# Heavy- and light-chain changes in an antibody Fv against TonB from Muribaculum intestinale

The binder, an antibody Fv, covers a mixed surface on its target, the energy transducer TonB: a greasy helical patch beside strands that carry several positive charges, with an acidic loop at one edge. TonB proteins pass energy from the inner membrane to transporters in the outer membrane. All structures here, and all effects on binding, are computed from models and have not been tested by experiment.

Target sequence: MQEDVKADASDEVCLAPDKPAQYPGGEVAMMRWIAANLRYPPVAYENKIQGRVVLQIEISATGEVDKVNVIRDAAPHLNAEAVRVAKKMKGWVPGTYNGRPVRTKMNLPITFKL

Starting Fv, heavy then light chain: VH: QVQLQESGAEVMKPGASVKISCKATGYGISMSGMEWVKQRPGHGLEWIGEIIPYLGETYYNEKFKGKATFTADTSSNTAYMQLSSLTSEDSAVYYCARWGADSQYWGQGTTLTVSS VL: DIELTQSPATLSVTPGDSVSLSCRASQSVSNKLHWYQQKSHESPRLLIKYATESASGIPSRFSGSGSGTDFTLSINSVETEDFGMYFCQQARGDLLTFGGGTKLEIK

Folding the sequences together gives this model.
Amino acid sequence: MQEDVKADASDEVCLAPDKPAQYPGGEVAMMRWIAANLRYPPVAYENKIQGRVVLQIEISATGEVDKVNVIRDAAPHLNAEAVRVAKKMKGWVPGTYNGRPVRTKMNLPITFKL
Amino acid sequence: QVQLQESGAEVMKPGASVKISCKATGYGISMSGMEWVKQRPGHGLEWIGEIIPYLGETYYNEKFKGKATFTADTSSNTAYMQLSSLTSEDSAVYYCARWGADSQYWGQGTTLTVSS
Amino acid sequence: DIELTQSPATLSVTPGDSVSLSCRASQSVSNKLHWYQQKSHESPRLLIKYATESASGIPSRFSGSGSGTDFTLSINSVETEDFGMYFCQQARGDLLTFGGGTKLEIK
Repeated sequence: MQEDVKADASDEVCLAPDKPAQYPGGEVAMMRWIAANLRYPPVAYENKIQGRVVLQIEISATGEVDKVNVIRDAAPHLNAEAVRVAKKMKGWVPGTYNGRPVRTKMNLPITFKL
Repeated sequence: QVQLQESGAEVMKPGASVKISCKATGYGISMSGMEWVKQRPGHGLEWIGEIIPYLGETYYNEKFKGKATFTADTSSNTAYMQLSSLTSEDSAVYYCARWGADSQYWGQGTTLTVSS
Repeated sequence: DIELTQSPATLSVTPGDSVSLSCRASQSVSNKLHWYQQKSHESPRLLIKYATESASGIPSRFSGSGSGTDFTLSINSVETEDFGMYFCQQARGDLLTFGGGTKLEIK
């Protein structure tokens, strides 16, 4: 068996999983959850600061969001809130490679509009 | 294997419209979205904007509002950019691009020539 | 708009030389600065992300440094396949901008 860079025995990110991590209920459920849990930072709200934060999140082999990087900035308060809400997302089904759960990454865009 | 495949070169007349496609394989475009970039000879790279189908959102560089329109078909995993009211200033190579887990991926470029 | 100024515009070197390319931002972009290589008739290729991190598959002779407004791409021992254009790009806000580029050419 040829070993790929996607070994599931380590805590390294699998860059090309057979199945990506999945949020229960899909993208609609994900949007609904984010909308219900996103808090517009008061300072940003008062100053009418809007923006789009793009995160890259890691979902562990156990389905936990344990590492979040901001790959596209907005304002600092918006960035901080996007990171907070992403880390609170629970219930992810981890990605798989060769039938085994693996750590994966995905992009998660979050928009702050007034 | 992640790959972005753009439609072929186009030769168009002033005033026409053109639609450039970018088909993604190896990932879904809904969450990652798609960015578009223009490069003219003797000029640098210009970011045109992006579409994020998961959010139903588009964002345009102000310079390209009214010129470019982004759409996507998530069932065919293909993003589109339409350029309207073409002029010689629109002659360029147009790239689609996206951030992946390990790198940024670029299409091969679509050469557009607008000539009378 | 955040302007990126790259210098020098052209850098003529002999294979084996080590070089540094500069990118300066008109205001802080934190670490949201990326470096691209573009060879003749090819698409841009990401070299360095977030100022200092190598993209996947990039040779170790490429490295990035800096933060805020001043950034450097270093190439140790230039190889013949390295000649071409190099662009920096900022991704701090909603409008992404590119530098004007540095042409790396054979002396």

Residues are numbered sequentially along each chain. The heavy chain covers most of the site. Its Tyr54 packs on the target's Glu27, Met31 and Pro109, its Glu50 forms salt bridges with the target's Arg52 and Arg72, and its Trp99 packs on the target's Ile71. The light chain holds the acidic edge, where its Lys32 and Arg92 both form salt bridges with the target's Asp73.

## 1. Light-chain Ala91Asp

This change puts an acid in CDR-L3, where light-chain Ala91 makes only slight contact with the target's Ile71, Arg72 and Asp73. The mutant comes out far behind the starting template in the prediction, so the template stands. The model does not settle on a placement for Asp91. A likely reason is that a negative charge is poorly suited to a spot beside the target's Asp73, even with Arg72 close by.

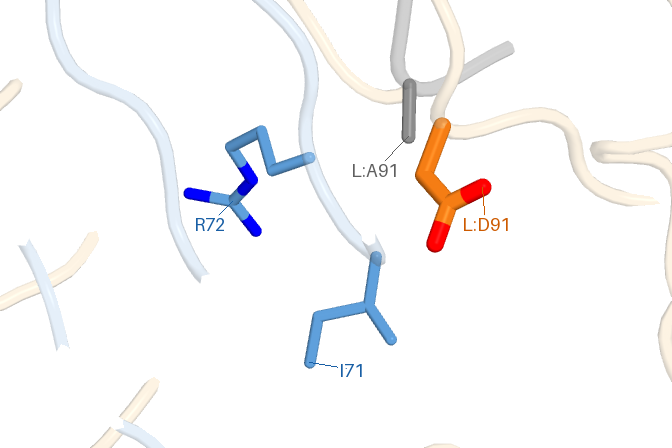
Light-chain Ala91Asp beside the target's Ile71 and Arg72, with the old side chain in gray, the new one in orange and target residues in blue. Here and below, any dashes link polar atoms that lie close in one sampled model; the text follows the consensus of the predictions, so the two can differ.

## 2. Heavy-chain Tyr54Asp

In CDR-H2, heavy-chain Tyr54 lies across the target's Glu27, Met31 and Pro109. Replacing it with aspartate gives a mutant that is far less likely to bind, by the model, and the template is kept. No reliable position emerges for Asp54. The change probably costs the greasy contact made by the ring, and it brings a negative charge toward the target's Glu27.

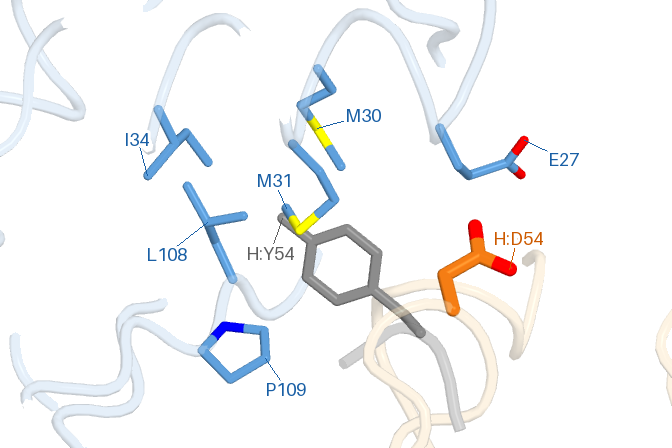
Heavy-chain Tyr54Asp near the target's Glu27, Met30, Met31 and Pro109.

## 3. Light-chain Leu96Glu

Light-chain Leu96, in CDR-L3, packs on the target's Arg72. Glutamate here could in principle pair with that arginine. The prediction nonetheless shows a large loss against the template, which is retained. Glu96 has no dependable modeled placement, so the contacts do not explain the result. Simple charge matching is evidently not enough to predict it.

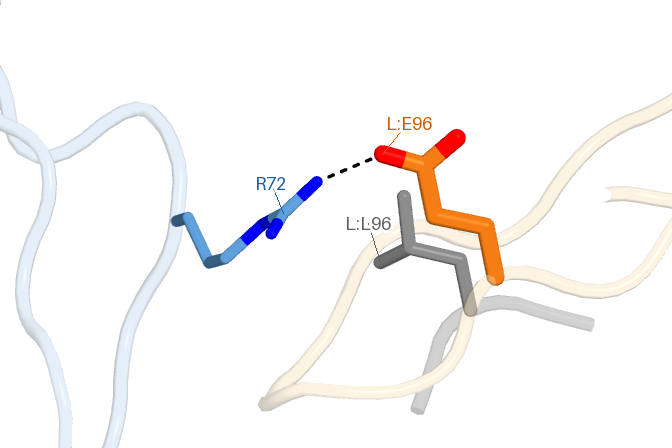
Light-chain Leu96Glu and the target's Arg72.

## 4. Light-chain Ala91Tyr and Gly93Lys

Two CDR-L3 changes are made together. Light-chain Ala91 lightly touches the target's Ile71, Arg72 and Asp73, and light-chain Gly93 lightly touches Arg72 and Asp73. The double mutant falls far behind the template in the prediction and is not carried forward. Neither new side chain is placed with confidence. Two small residues have become large ones, so crowding is a plausible cause, but the pair cannot show which change does the harm.

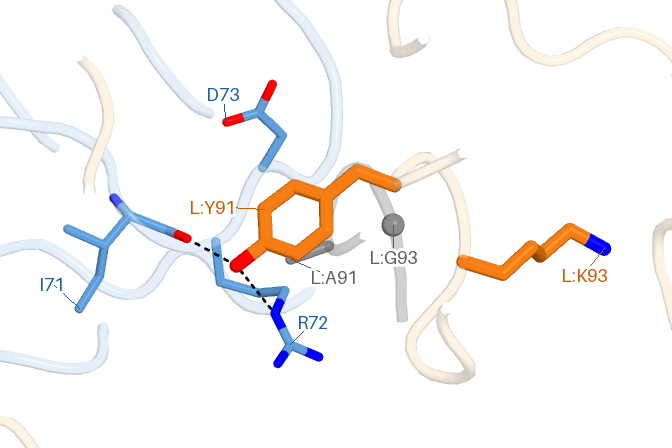
Light-chain Ala91Tyr and Gly93Lys near the target's Ile71, Arg72 and Asp73.

## 5. Heavy-chain Ala101Gly

Heavy-chain Ala101 sits in CDR-H3 and packs on the target's Lys105. Glycine removes only its methyl group. Even so, the model rates this mutant far less likely to bind than the template, which remains in place. Gly101 has no trustworthy pose. The loss may reflect both the missing contact and the greater flexibility glycine gives a loop.

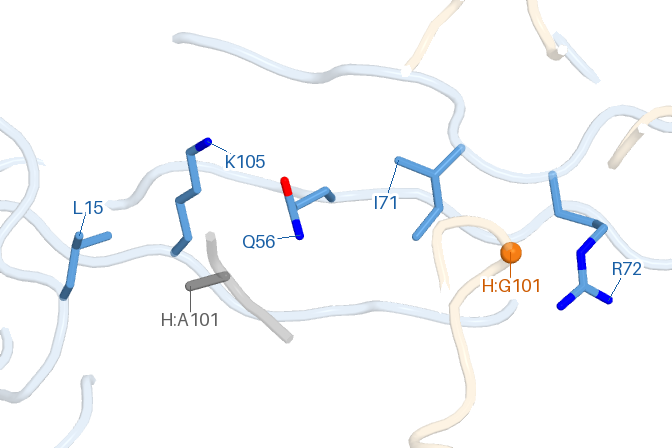
Heavy-chain Ala101Gly laid onto the earlier design's pose, with the target's Gln56, Ile71 and Lys105 among the residues drawn.

## 6. Heavy-chain Tyr54Leu

The change returns to heavy-chain Tyr54 and its contacts with the target's Glu27, Met31 and Pro109, this time with a side chain that is greasy but not aromatic. A large predicted loss follows, and the template is unchanged. The model finds no firm placement for Leu54. Leucine is smaller than tyrosine and has no ring, so it probably covers this patch less well.

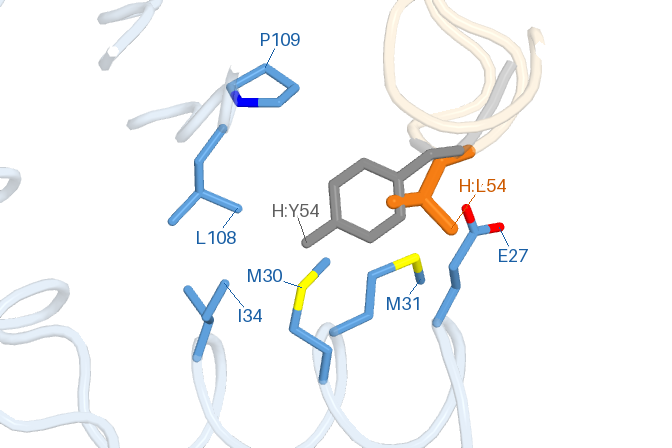
Heavy-chain Tyr54Leu near the target's Glu27, Met31, Leu108 and Pro109.

## 7. Light-chain Lys32Tyr and Arg92Tyr

Both light-chain partners of the target's Asp73 are changed at once. Lys32, in CDR-L1, forms a salt bridge with Asp73, packs on Val70, Ile71 and Asp73, and hydrogen-bonds to the backbone of Val70. Arg92, in CDR-L3, packs on Asp73 and forms a second salt bridge with it. By the model, the double mutant is far less likely to bind than the template, which carries on. Neither tyrosine is confidently placed. Losing both positive charges opposite an acid is the likely cause, though the two losses cannot be separated.

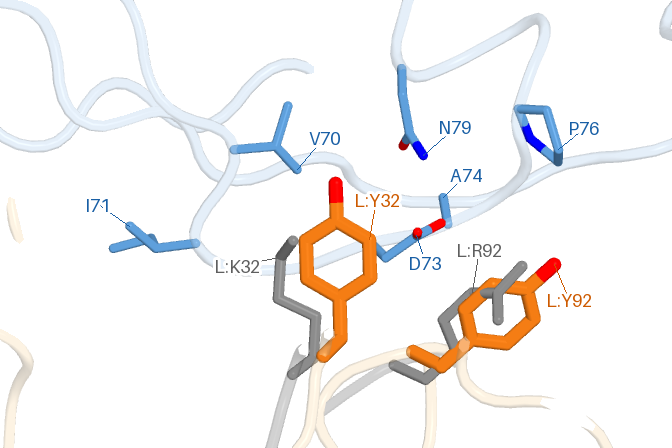
Light-chain Lys32Tyr and Arg92Tyr around the target's Val70, Ile71 and Asp73.

## 8. Heavy-chain Thr58Asp

Heavy-chain Thr58 lies in CDR-H2 but makes no steady contact with the target. Changed to aspartate, it yields a mutant that comes out ahead of the template in the prediction, by a clear margin, and becomes the new template. Asp58 makes no steady contact either, so the contacts do not account for the gain. A longer-range attraction to the target's positive charges is possible but unproven.

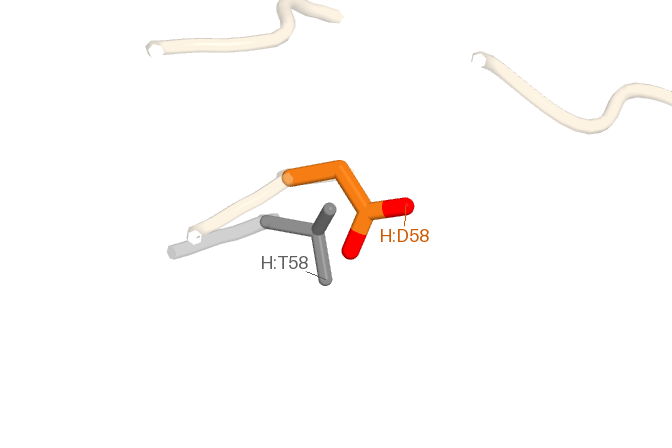
Heavy-chain Thr58Asp, with no target residue close enough to be drawn.

## 9. Heavy-chain Tyr54Met

With Asp58 now in the template, heavy-chain Tyr54 still packs on the target's Glu27, Met31 and Pro109. Methionine offers a long, flexible, greasy side chain instead of a ring. The mutant comes out behind in the prediction, a plain loss rather than a large one, and is dropped. Met54 keeps all three contacts and adds the target's Met30, but heavy-chain Met31 loses its packing on Glu27 and Leu108. The likely lesson is that contact count alone does not replace an aromatic ring here.

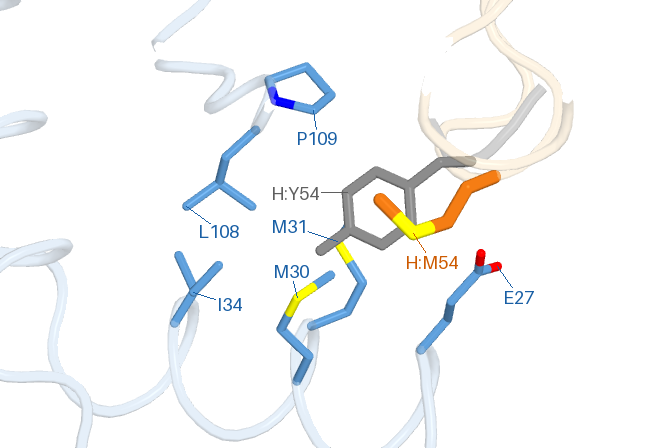
Heavy-chain Tyr54Met near the target's Glu27, Met30, Met31 and Pro109.

## 10. Heavy-chain Leu55Tyr

Next to position 54, heavy-chain Leu55 packs on the target's Arg52 and Pro109. The change to tyrosine brings a large predicted loss, leaving the template as it was. Tyr55 has no settled pose. Its bulk probably does not fit where leucine does, even though the neighboring position carries a ring.

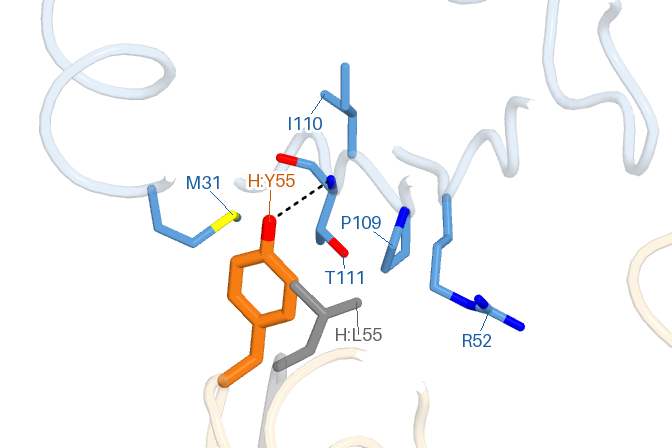
Heavy-chain Leu55Tyr near the target's Arg52, Pro109 and Thr111.

## 11. Heavy-chain Tyr54Phe and light-chain Leu95Ile

One change removes only the hydroxyl of heavy-chain Tyr54, which packs on the target's Glu27, Met31 and Pro109. The other swaps light-chain Leu95, a CDR-L3 residue without steady target contact, for isoleucine. Together they are far more likely to bind than the template, by the model, and the double mutant takes its place. Phe54 keeps the old contacts and adds the target's Met30 and Ile34, while Ile95 still touches nothing steadily. Nearby, heavy-chain Met31 trades Glu27 and Leu108 for Pro109, and heavy-chain Leu55 gains Thr111. A less polar ring plausibly suits this greasy patch, but the pair alone cannot assign the credit.

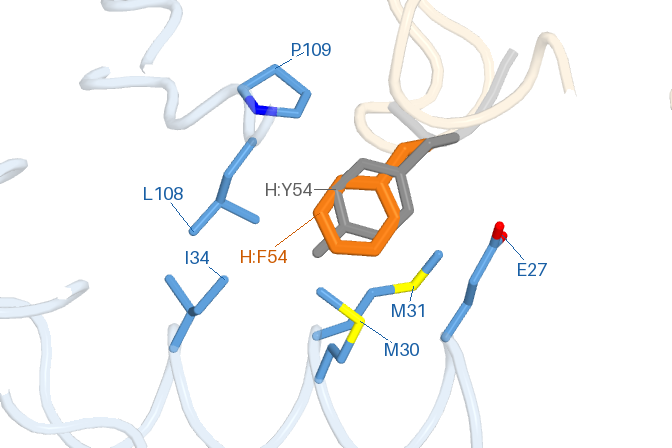
Heavy-chain Tyr54Phe near the target's Glu27, Met30, Met31, Ile34 and Pro109.

## 12. Heavy-chain Met31Pro and Leu55Met

In the new template, heavy-chain Met31 of CDR-H1 packs on the target's Met30 and Pro109, and heavy-chain Leu55 packs on Pro109, Ile110 and Thr111. Changing both leaves the mutant far behind in the prediction, and the template holds. Neither replacement is placed reliably. Proline is rigid and may disturb its loop, but the share owed to each change is unknown.

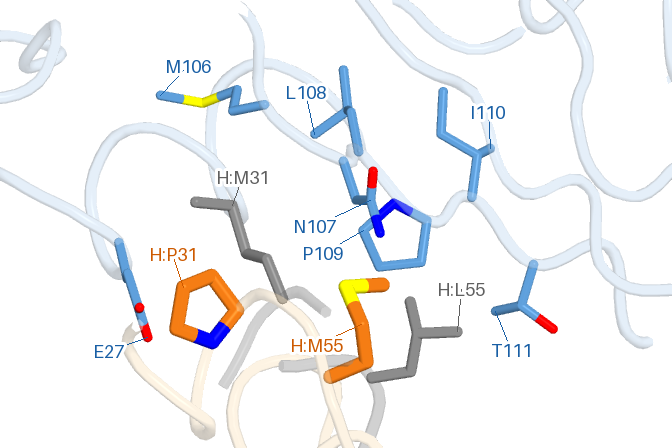
Heavy-chain Met31Pro and Leu55Met laid onto the earlier design's pose, near the target's Leu108, Pro109, Ile110 and Thr111.

## 13. Light-chain Arg92Lys

Light-chain Arg92 packs on the target's Asp73 and forms a salt bridge with it. Lysine keeps the positive charge in a different shape. This is a predicted gain, plain in size, and the mutant becomes the template. Lys92 retains the salt bridge but not the packing, and light-chain Lys32 also stops packing on Asp73. Light-chain Lys49 now sits near the target's Lys105, an unfavorable pairing of like charges. The kept charge fits the tolerance for lysine, but the contacts do not explain why it does better.

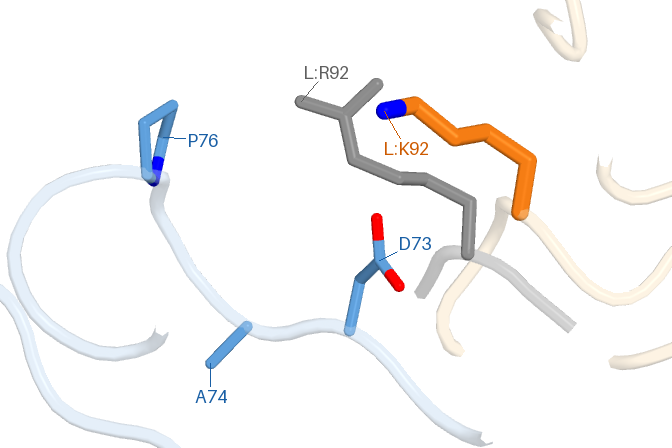
Light-chain Arg92Lys near the target's Asp73, Ala74 and Pro76.

## 14. Heavy-chain Glu57Asn

Heavy-chain Glu57, in CDR-H2, hydrogen-bonds to the target's Thr111 and forms a salt bridge with Lys113. Asparagine is polar but uncharged. The mutant is far less likely to bind, by the model, and the template persists. Asn57 only grazes the target's Arg52 and Thr111. Heavy-chain Glu50, Ile52 and Leu55 gain packing on Arg52, while Phe54 loses Ile34. The loss of the negative charge opposite Lys113 is the probable reason.

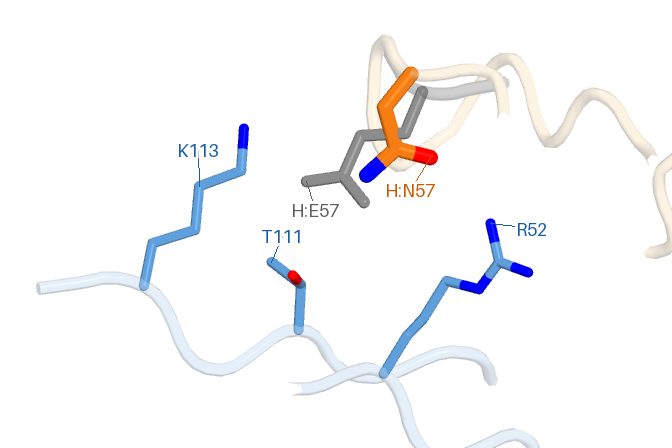
Heavy-chain Glu57Asn near the target's Arg52, Thr111 and Lys113.

## 15. Heavy-chain Phe54Tyr and light-chain Leu96Phe

The first change restores the hydroxyl at heavy-chain position 54, where Phe54 packs on the target's Glu27, Met30, Met31, Ile34 and Pro109. The second enlarges light-chain Leu96, which packs on Arg72. The pair falls far behind the template in the prediction and is set aside. Tyr54 hydrogen-bonds to the backbone of the target's Met31 but loses Ile34, and Phe96 still packs on Arg72. Elsewhere, heavy-chain Leu55 loses Ile110 and Thr111, and heavy-chain Trp99 loses Ile71. These losses may outweigh the new hydrogen bond, whichever change causes them.

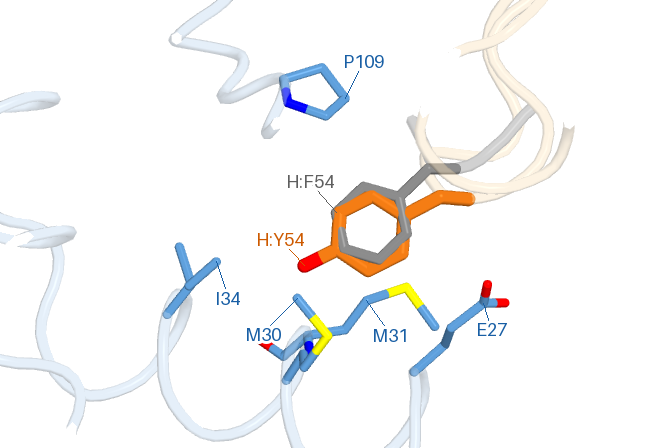
Heavy-chain Phe54Tyr near the target's Glu27, Met30, Met31, Ile34 and Pro109.

## 16. Heavy-chain Phe54Tyr

Here the heavy-chain change is made alone, against the same Phe54 contacts with the target's Glu27, Met30, Met31, Ile34 and Pro109. It gives a plain predicted loss, smaller than the pair's, and the template stays. Tyr54 no longer packs on Met30 or Ile34. Heavy-chain Met31 regains Glu27 and Leu108, while Leu55 loses Ile110. The added polarity probably suits the greasy patch less well. The comparison also hints that light-chain Leu96Phe adds to the pair's loss.

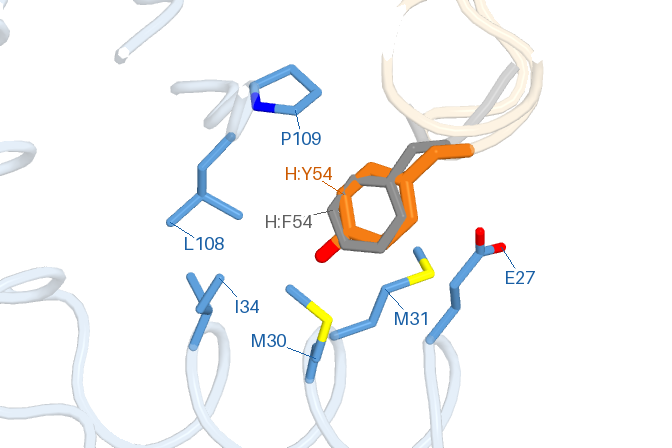
Heavy-chain Phe54Tyr near the target's Glu27, Met30, Met31, Ile34 and Pro109.

## The best design and what the target wants

The best design is the mutant from section 13. It carries heavy-chain Tyr54Phe and Thr58Asp with light-chain Leu95Ile and Arg92Lys, and the model rates it far more likely to bind than the starting Fv.

Final Fv, heavy then light chain: VH: QVQLQESGAEVMKPGASVKISCKATGYGISMSGMEWVKQRPGHGLEWIGEIIPFLGEDYYNEKFKGKATFTADTSSNTAYMQLSSLTSEDSAVYYCARWGADSQYWGQGTTLTVSS VL: DIELTQSPATLSVTPGDSVSLSCRASQSVSNKLHWYQQKSHESPRLLIKYATESASGIPSRFSGSGSGTDFTLSINSVETEDFGMYFCQQAKGDILTFGGGTKLEIK

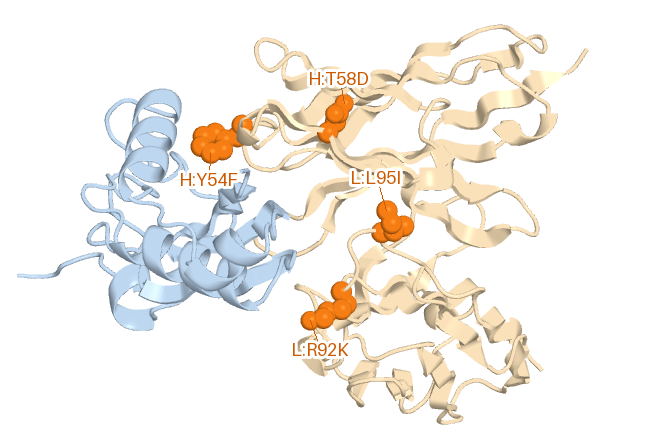
The whole final complex, with the target in pale blue, the binder in pale orange and the side chains that differ from the start as orange spheres.

The predictions favor an aromatic, nonpolar side chain at heavy-chain position 54, over the target's Met30, Met31, Ile34 and Pro109. Phenylalanine does better than tyrosine when tested alone, methionine falls behind tyrosine, and leucine and aspartate fall much further. Next door, leucine at position 55 is favored over tyrosine; methionine there was tried only alongside Met31Pro, so its own effect is open.

Charges should oppose those of the target. Heavy-chain Glu57 is worth keeping opposite Lys113, and heavy-chain Glu50 pairs with Arg52 and Arg72, although it was never varied. At the acidic edge, a positive charge at light-chain position 92 suits Asp73, with lysine favored over arginine. Lys32 probably helps too, but it was changed only together with Arg92.

The tightest spots call for restraint. Heavy-chain Ala101 does not tolerate glycine in the model, and light-chain Ala91 does not tolerate aspartate. Bulk at light-chain positions 91 and 93 looks risky, though it was tried only as a pair. Light-chain Leu96 is best left alone: glutamate is strongly disfavored despite nearby Arg72, and phenylalanine is doubtful.

Two kept changes lack an explanation in the contacts. Heavy-chain Asp58 is favored without touching the target, and the share due to light-chain Ile95 was never isolated.